# Designing a minibinder for a ribonuclease P protein

The target is the protein component of ribonuclease P, the enzyme that trims precursor tRNAs, from Candidatus Nealsonbacteria.

Target sequence: MLPKINRLKKKKDFEHVLKQGRGLKDGFLSLKFAQNGRDSTRFGFVVGRKVSSKAVIRNKIKRRLRELARVRLGEIKKGFDVVVVAGKGAGVENKEATATIFNHLIIKLLN

Starting binder sequence: SEEVFDRIAAAANEKGAAAKKEGREALTDVFVELLAYVEEEFEDSEIYDELRDLVLEIYFDFENQ

In silico complex, binder last:
Amino acid sequence: MLPKINRLKKKKDFEHVLKQGRGLKDGFLSLKFAQNGRDSTRFGFVVGRKVSSKAVIRNKIKRRLRELARVRLGEIKKGFDVVVVAGKGAGVENKEATATIFNHLIIKLLN
Amino acid sequence: SEEVFDRIAAAANEKGAAAKKEGREALTDVFVELLAYVEEEFEDSEIYDELRDLVLEIYFDFENQ
């Protein structure tokens, strides 16, 4: 499970990413990231209602994305706030595609 | 209730469409204001996280156009 220290919490942190962040996109995942001045990188995961109208399904996909981030934390640059949005195509049946796309996106955050 | 989600989505889409015509900075400013509104009205509600995520989803929909 992604540690709470690595999760975005506050409204102002989301606002900072939206205003100052750089955008990346690959398939059905979009990402914005900005420097946060901390020693850790934090993630906010958003699974769109266009993926599923059912909250239990959206939360399952969100947990999947958190786990993908958790296993790669040691390889990701420190000091970034990152918002990741999953759109149409990120359904439960596309687990492998979601992992592939996510891993491609965070490679761009490595160096 | 779903009525709250529908109302917020409608407002976000209407304001987003109008702001998109003015440019990316205007679009971002509108959605920052919407995030502030959702927090002010719903931060103590059990649906706050879902409302915030809805606003962020719609923002990225406009930005990716």

The site spans helices, strands and loops. Its nonpolar residues include F14, L18, V46, V83 and V85, accompanied by many positive charges: K11, K19, K32, R49, K50, R58 and K62. The 65-residue binder meets it mainly with helices 2 and 3.

All structures and binding outcomes here come from computed models rather than measurements. Each trial edits the best design so far, called the parent, and is compared with it.

## Trial 1: L56M and Y59E

In binder helix 3, L56 rests against the target's F14, L18 and V46, while Y59 touches L18 and hydrogen-bonds to K32. Changing both is predicted to destabilize the complex severely. The variant has no reliable placement, so its contacts are unknown. Losing the tyrosine ring, reshaping the leucine, or both may disrupt the packing around L18.

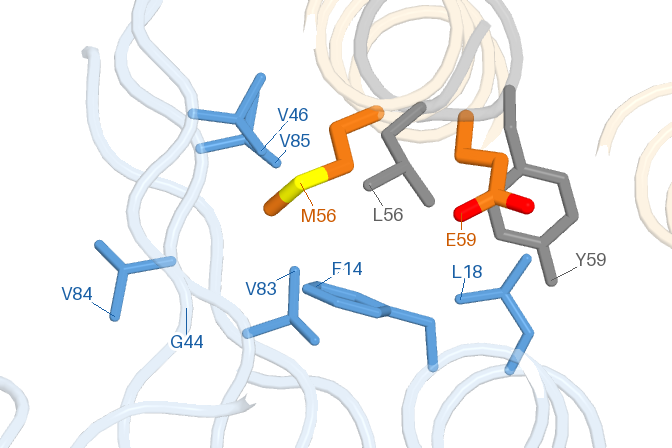
L56M and Y59E, laid onto the parent's pose near target F14, L18 and V46, with old side chains gray, new ones orange and target residues blue. Dashes in these pictures mark polar contacts in a single prediction; the text goes by what most predictions agree on, which may be fewer bonds.

## Trial 2: E2Y

E2, in binder helix 1, forms a salt bridge with target R49. With tyrosine here, predicted affinity is essentially unchanged, and the parent stays. Y2 makes no lasting contact, while binder F60 picks up target L31. The bridge appears dispensable.

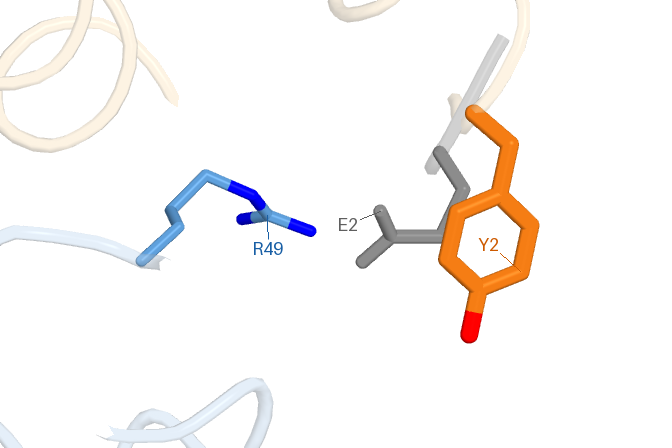
E2Y beside target R49.

## Trial 3: E50I and F60V

On helix 3, binder E50 pairs with target R58, and F60 lies across S30, K32, V83 and V85. The variant ranks lower. I50 only grazes R58, and V60 reaches just V85. Binder E39 also loses its salt bridge to K11, and E57 and Y59 lose hydrogen bonds to R49 and K32. Both the missing charge and the smaller side chain could contribute.

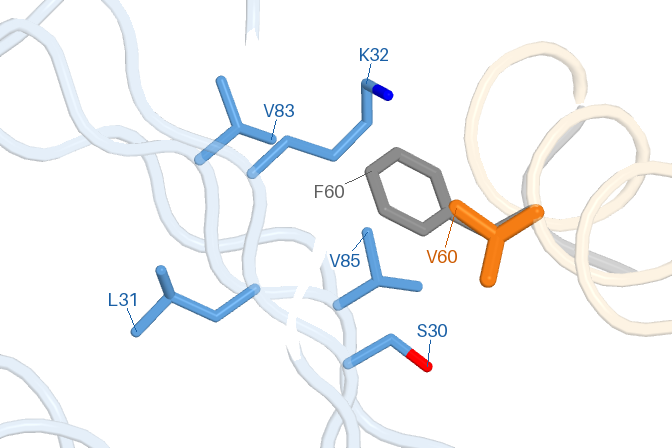
F60V with target S30, L31, K32, V83 and V85.

## Trial 4: E39K and F60N

Binder E39, in helix 2, packs and forms a salt bridge with target K11, while F60 covers the strands. Predicted binding is far weaker after these edits, and the binder sits differently. K39 has no stable partner, and N60 merely brushes R49. Plausibly, lysine is repelled by K11 and asparagine is too small and polar to replace the ring.

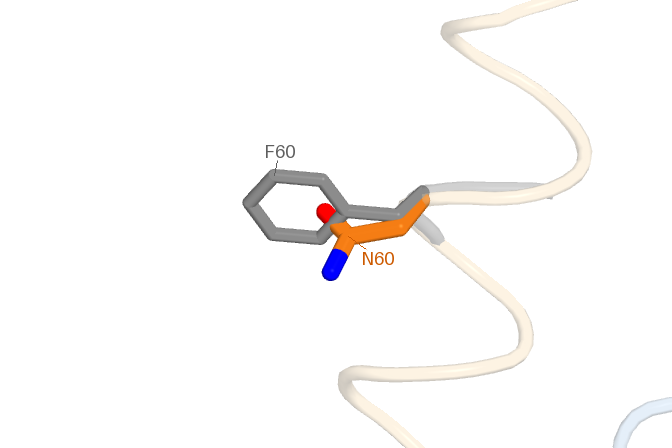
F60N, with the old binder laid onto the new pose and no target residue close enough to draw.

## Trial 5: V32I and A36D

Along helix 2, binder V32 contacts target E15 and K19, and A36 just reaches K11 and E15. The pair of edits is predicted to stabilize the complex, and the variant becomes the parent. I32 keeps the same partners with a larger side chain. D36 adds a salt bridge to K11, though it also sits near the like charge of E15. Fuller packing, the new bridge or both may explain the gain.

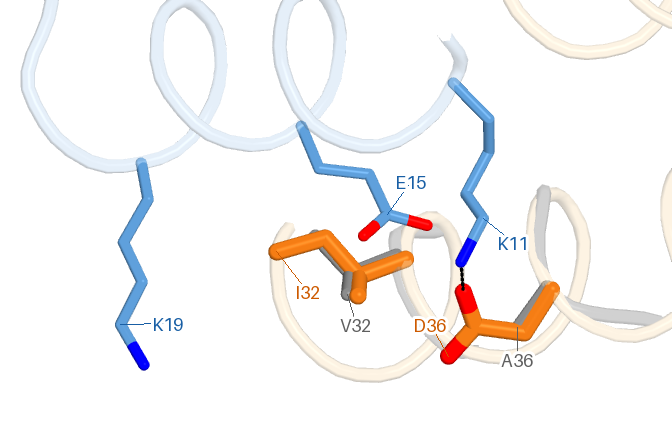
V32I and A36D facing target K11, E15 and K19.

## Trial 6: L35F and E63F

Binder L35, in helix 2, leans on target E15, and E63, in helix 3, forms a salt bridge with K32. The predicted effect of two phenylalanines is negative. F35 contacts L18 instead, as binder F60 now does too, and F63 lies against K32 without a charge to offer. The added nonpolar contact apparently fails to repay the lost bridge or altered fit.

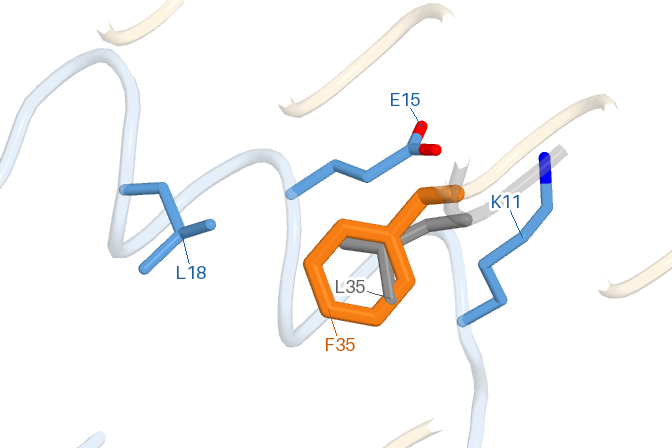
L35F among target K11, E15 and L18.

## Trial 7: T28V

T28, in binder helix 2, touches target L18 and K19. The valine variant ranks about level with the parent and is not kept. V28 has the same partners, and binder R24 gains a hydrogen bond to the L18 backbone. The two side chains are similar in shape, so the threonine hydroxyl seems to matter little.

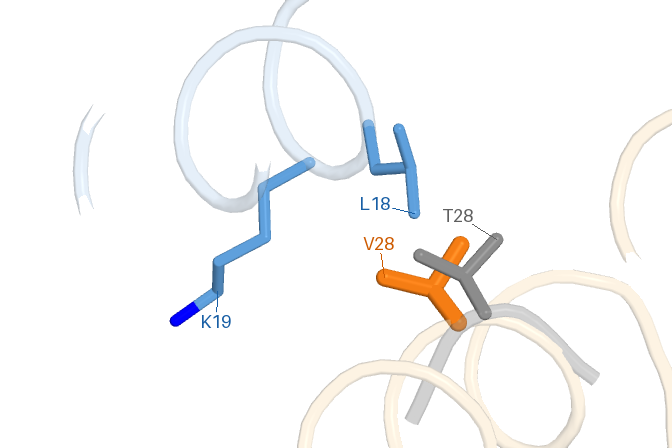
T28V next to target L18 and K19.

## Trial 8: D53M and D61E

Both aspartates lie on binder helix 3. D53 contacts target V46 and pairs with K62, while D61 pairs with K50. Predicted affinity is much lower for this variant. E61 preserves its salt bridge, but M53 keeps only the V46 contact. Binder R52 and L56 also lose touch with F14 and L18, respectively, despite new contacts elsewhere. The lost K62 bridge is the likelier cause, although neither edit is tested alone.

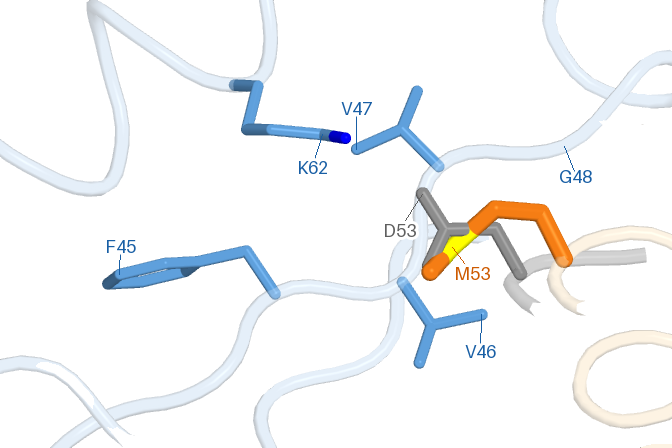
D53M near target V46, G48 and K62.

## Trial 9: D36E and E63S

Binder D36 forms a salt bridge with target K11, close to E15, and E63 forms one with K32. These edits are predicted to destabilize the complex greatly. Neither E36 nor S63 holds a consistent contact. Serine cannot supply a charge, and the longer glutamate may place its own poorly, but their shares of the loss are unclear.

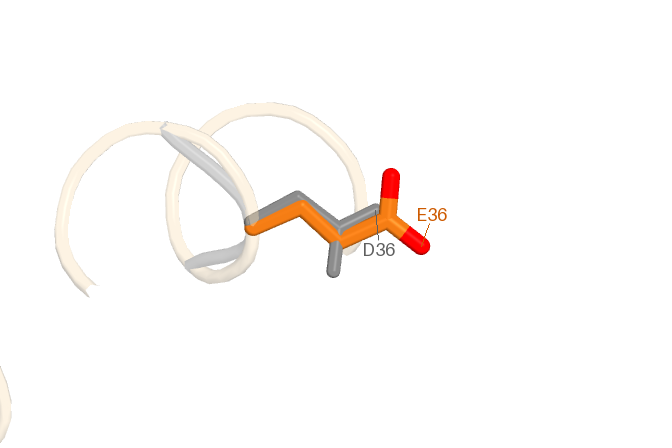
D36E, with the old binder laid onto the new pose and no target residue near enough to show.

## Trial 10: D29W and E50K

D29, on binder helix 2, skims target K19, and E50 pairs with R58. With both replaced, predicted binding is weaker. W29 finds no regular partner, and K50 on the binder hardly reaches target A55. As in trial 3, losing the acid facing R58 accompanies a decline, which suggests that this bridge is useful.

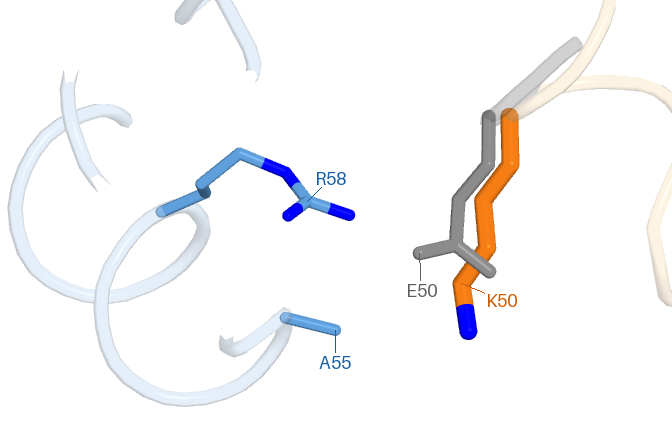
E50K beside target A55 and R58.

## Trial 11: S1H and T28V

Binder S1, at the chain's tip, has no persistent target contact, while T28 rests on L18 and K19. Predicted affinity holds about steady, so the parent remains. H1 is no more engaged than serine, and V28 again keeps threonine's partners, in line with trial 7.

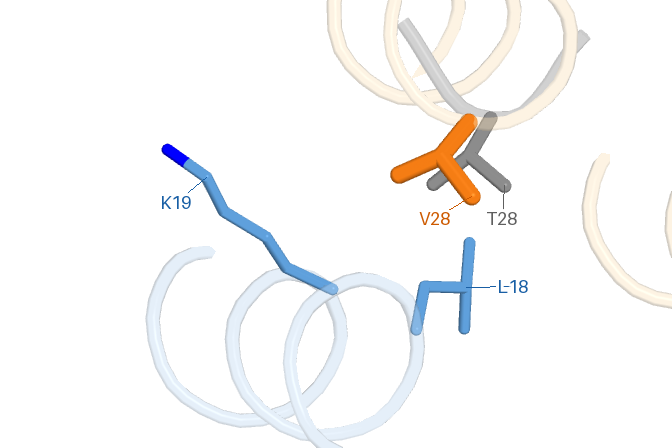
T28V against target L18 and K19.

## Trial 12: L35A

This edit shortens binder L35, which packs against target E15. The variant ranks far lower. A35 makes only glancing contact with K11, and binder R52 loses F14 while F60 gains L18. Since this is the only edit, the leucine clearly matters in the model, probably by filling space between the helices and supporting neighbouring contacts.

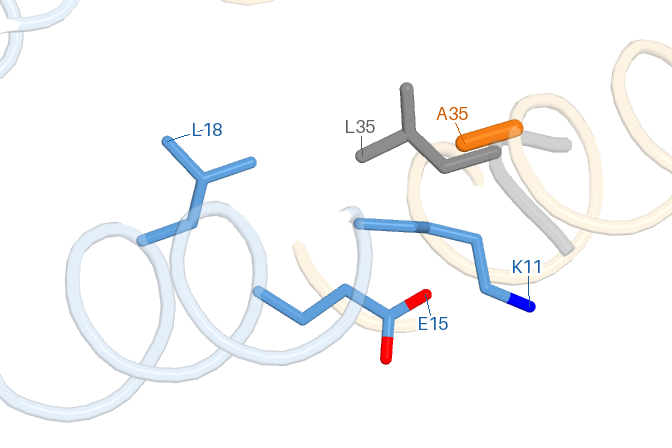
L35A with target K11, E15 and L18.

## Trial 13: E33G

E33 sits in binder helix 2 and has no sustained contact with the target. The predicted effect of glycine is positive, and the edit is carried forward. G33 makes no steady contact either, so the contacts do not explain the gain. Glycine usually makes helices less stable, which makes this a poor basis for a general rule.

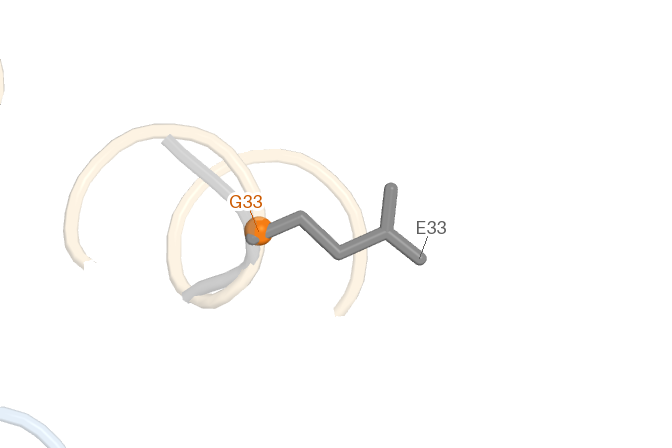
E33G, with no target residue close enough to draw.

## Trial 14: E57Q

Binder E57, in helix 3, lies on target G48 and hydrogen-bonds to the backbone of R49 and K50. Glutamine leaves predicted binding much the same and is not adopted. Q57 packs against G48, K50 and V85 and bonds to the backbone of K50 and A86, while binder D53 gains a bond to the V47 backbone. Hydrogen bonding seems to matter more here than charge.

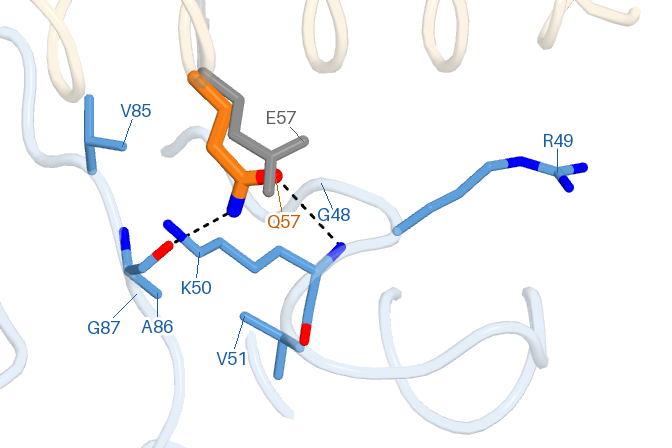
E57Q near target G48, R49, K50, V85 and A86.

## Trial 15: T28V and E39H

On helix 2, binder T28 contacts target L18 and K19, and E39 packs and pairs with K11. Predicted affinity is higher, making this variant the parent. V28 touches only K19, H39 packs on K11 without the salt bridge, and binder E63 adds packing against K32. With D36 already paired to K11, a second acid may be unnecessary. T28V made little difference earlier, which hints at H39, but histidine is not tested alone.

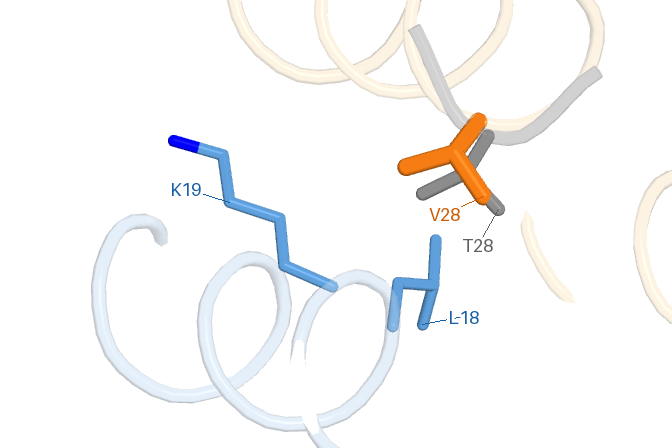
T28V alongside target L18 and K19.

## Trial 16: I32N

Binder I32 sits against target E15 and K19. Asparagine is predicted to destabilize the complex sharply. N32 makes no lasting contact, and the binder takes up a different pose. Although both partners are charged, their side chains have nonpolar stems, which valine or isoleucine probably covers better than a polar amide can.

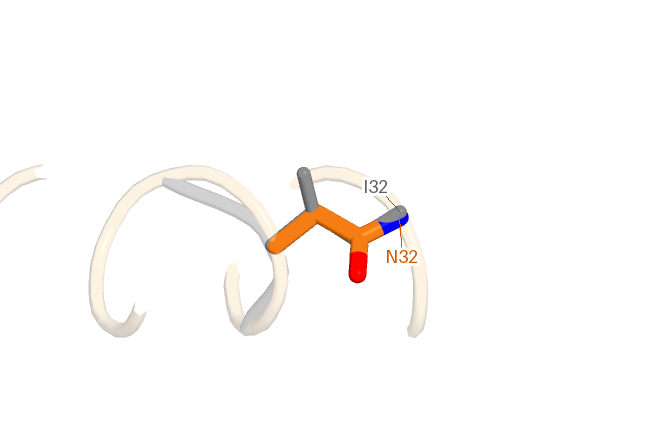
I32N, with the old binder laid onto the new pose and no target residue within drawing range.

## Trial 17: N13R and E57Q

N13, in binder helix 1, has no regular target partner. E57 touches G48 and K50 and bonds to the backbone of R49 and K50. The predicted effect is negligible, and the parent stands. R13 remains unengaged, while Q57 keeps the packing and the K50 backbone bond, again suggesting that charge is optional here.

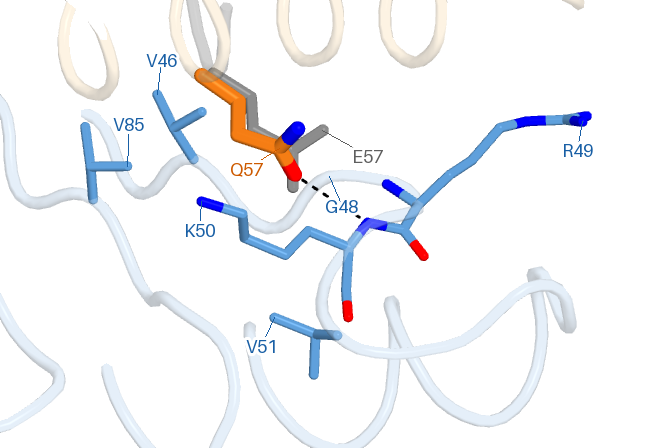
E57Q by target G48, R49 and K50.

## Trial 18: L35K and Y59R

Binder L35 contacts target E15, while Y59 packs on L18 and hydrogen-bonds to K32. The variant ranks far below the parent. No trustworthy pose emerges, so new contacts cannot be read. A likely problem is that both edits trade packing side chains for positive charges at an already basic site.

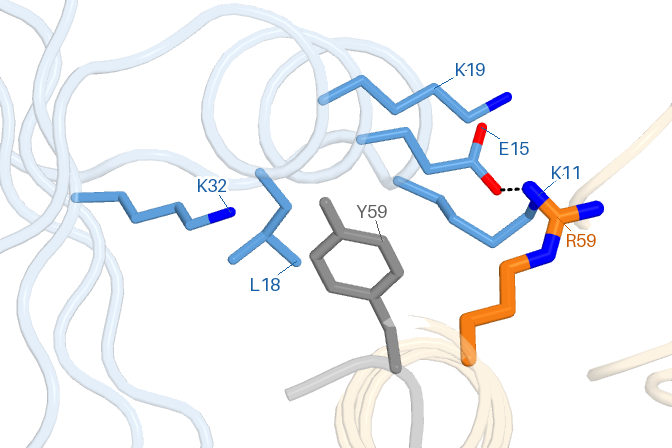
Y59R near target L18, K19 and K32.

## The final design

The best design is the variant from trial 15, carrying T28V, V32I, E33G, A36D and E39H, all in helix 2. Its modelled interface is confident, and its predicted binding is far stronger than that of the starting design.

Final sequence: SEEVFDRIAAAANEKGAAAKKEGREALVDVFIGLLDYVHEEFEDSEIYDELRDLVLEIYFDFENQ

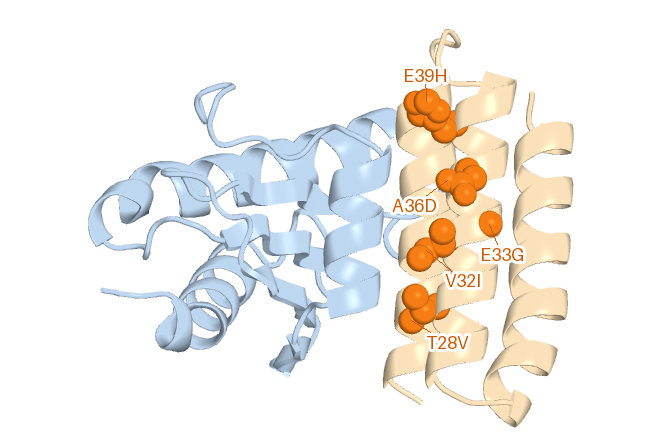
The final complex, with the target pale blue, the binder pale orange and side chains that differ from the start as orange spheres.

## What this target wants from a binder

The predictions favor nonpolar packing flanked by well-placed acids. On helix 2, they favor valine or isoleucine at binder position 32 and leucine at 35, where single edits to asparagine and alanine, respectively, are very costly. On helix 3, L56 covers target F14, L18 and V46, Y59 spans L18 and K32, and F60 lies over the strands. Keeping these large side chains looks best, though each was changed only alongside another edit.

The favored acids are binder D36, E50, D53 and E63, facing target K11, R58, K62 and K32, again on evidence from paired edits. D61 pairs with K50, but its charge was never removed. Position 57 needs to reach the loop backbone and accepts glutamate or glutamine. Positions 1, 2, 13 and 28 tolerate the substitutions tried, and 39 accommodates histidine with D36 present.

The models argue against shrinking the central packing residues or making them polar, removing the favored acids, and pointing new lysines or arginines at this positively charged surface.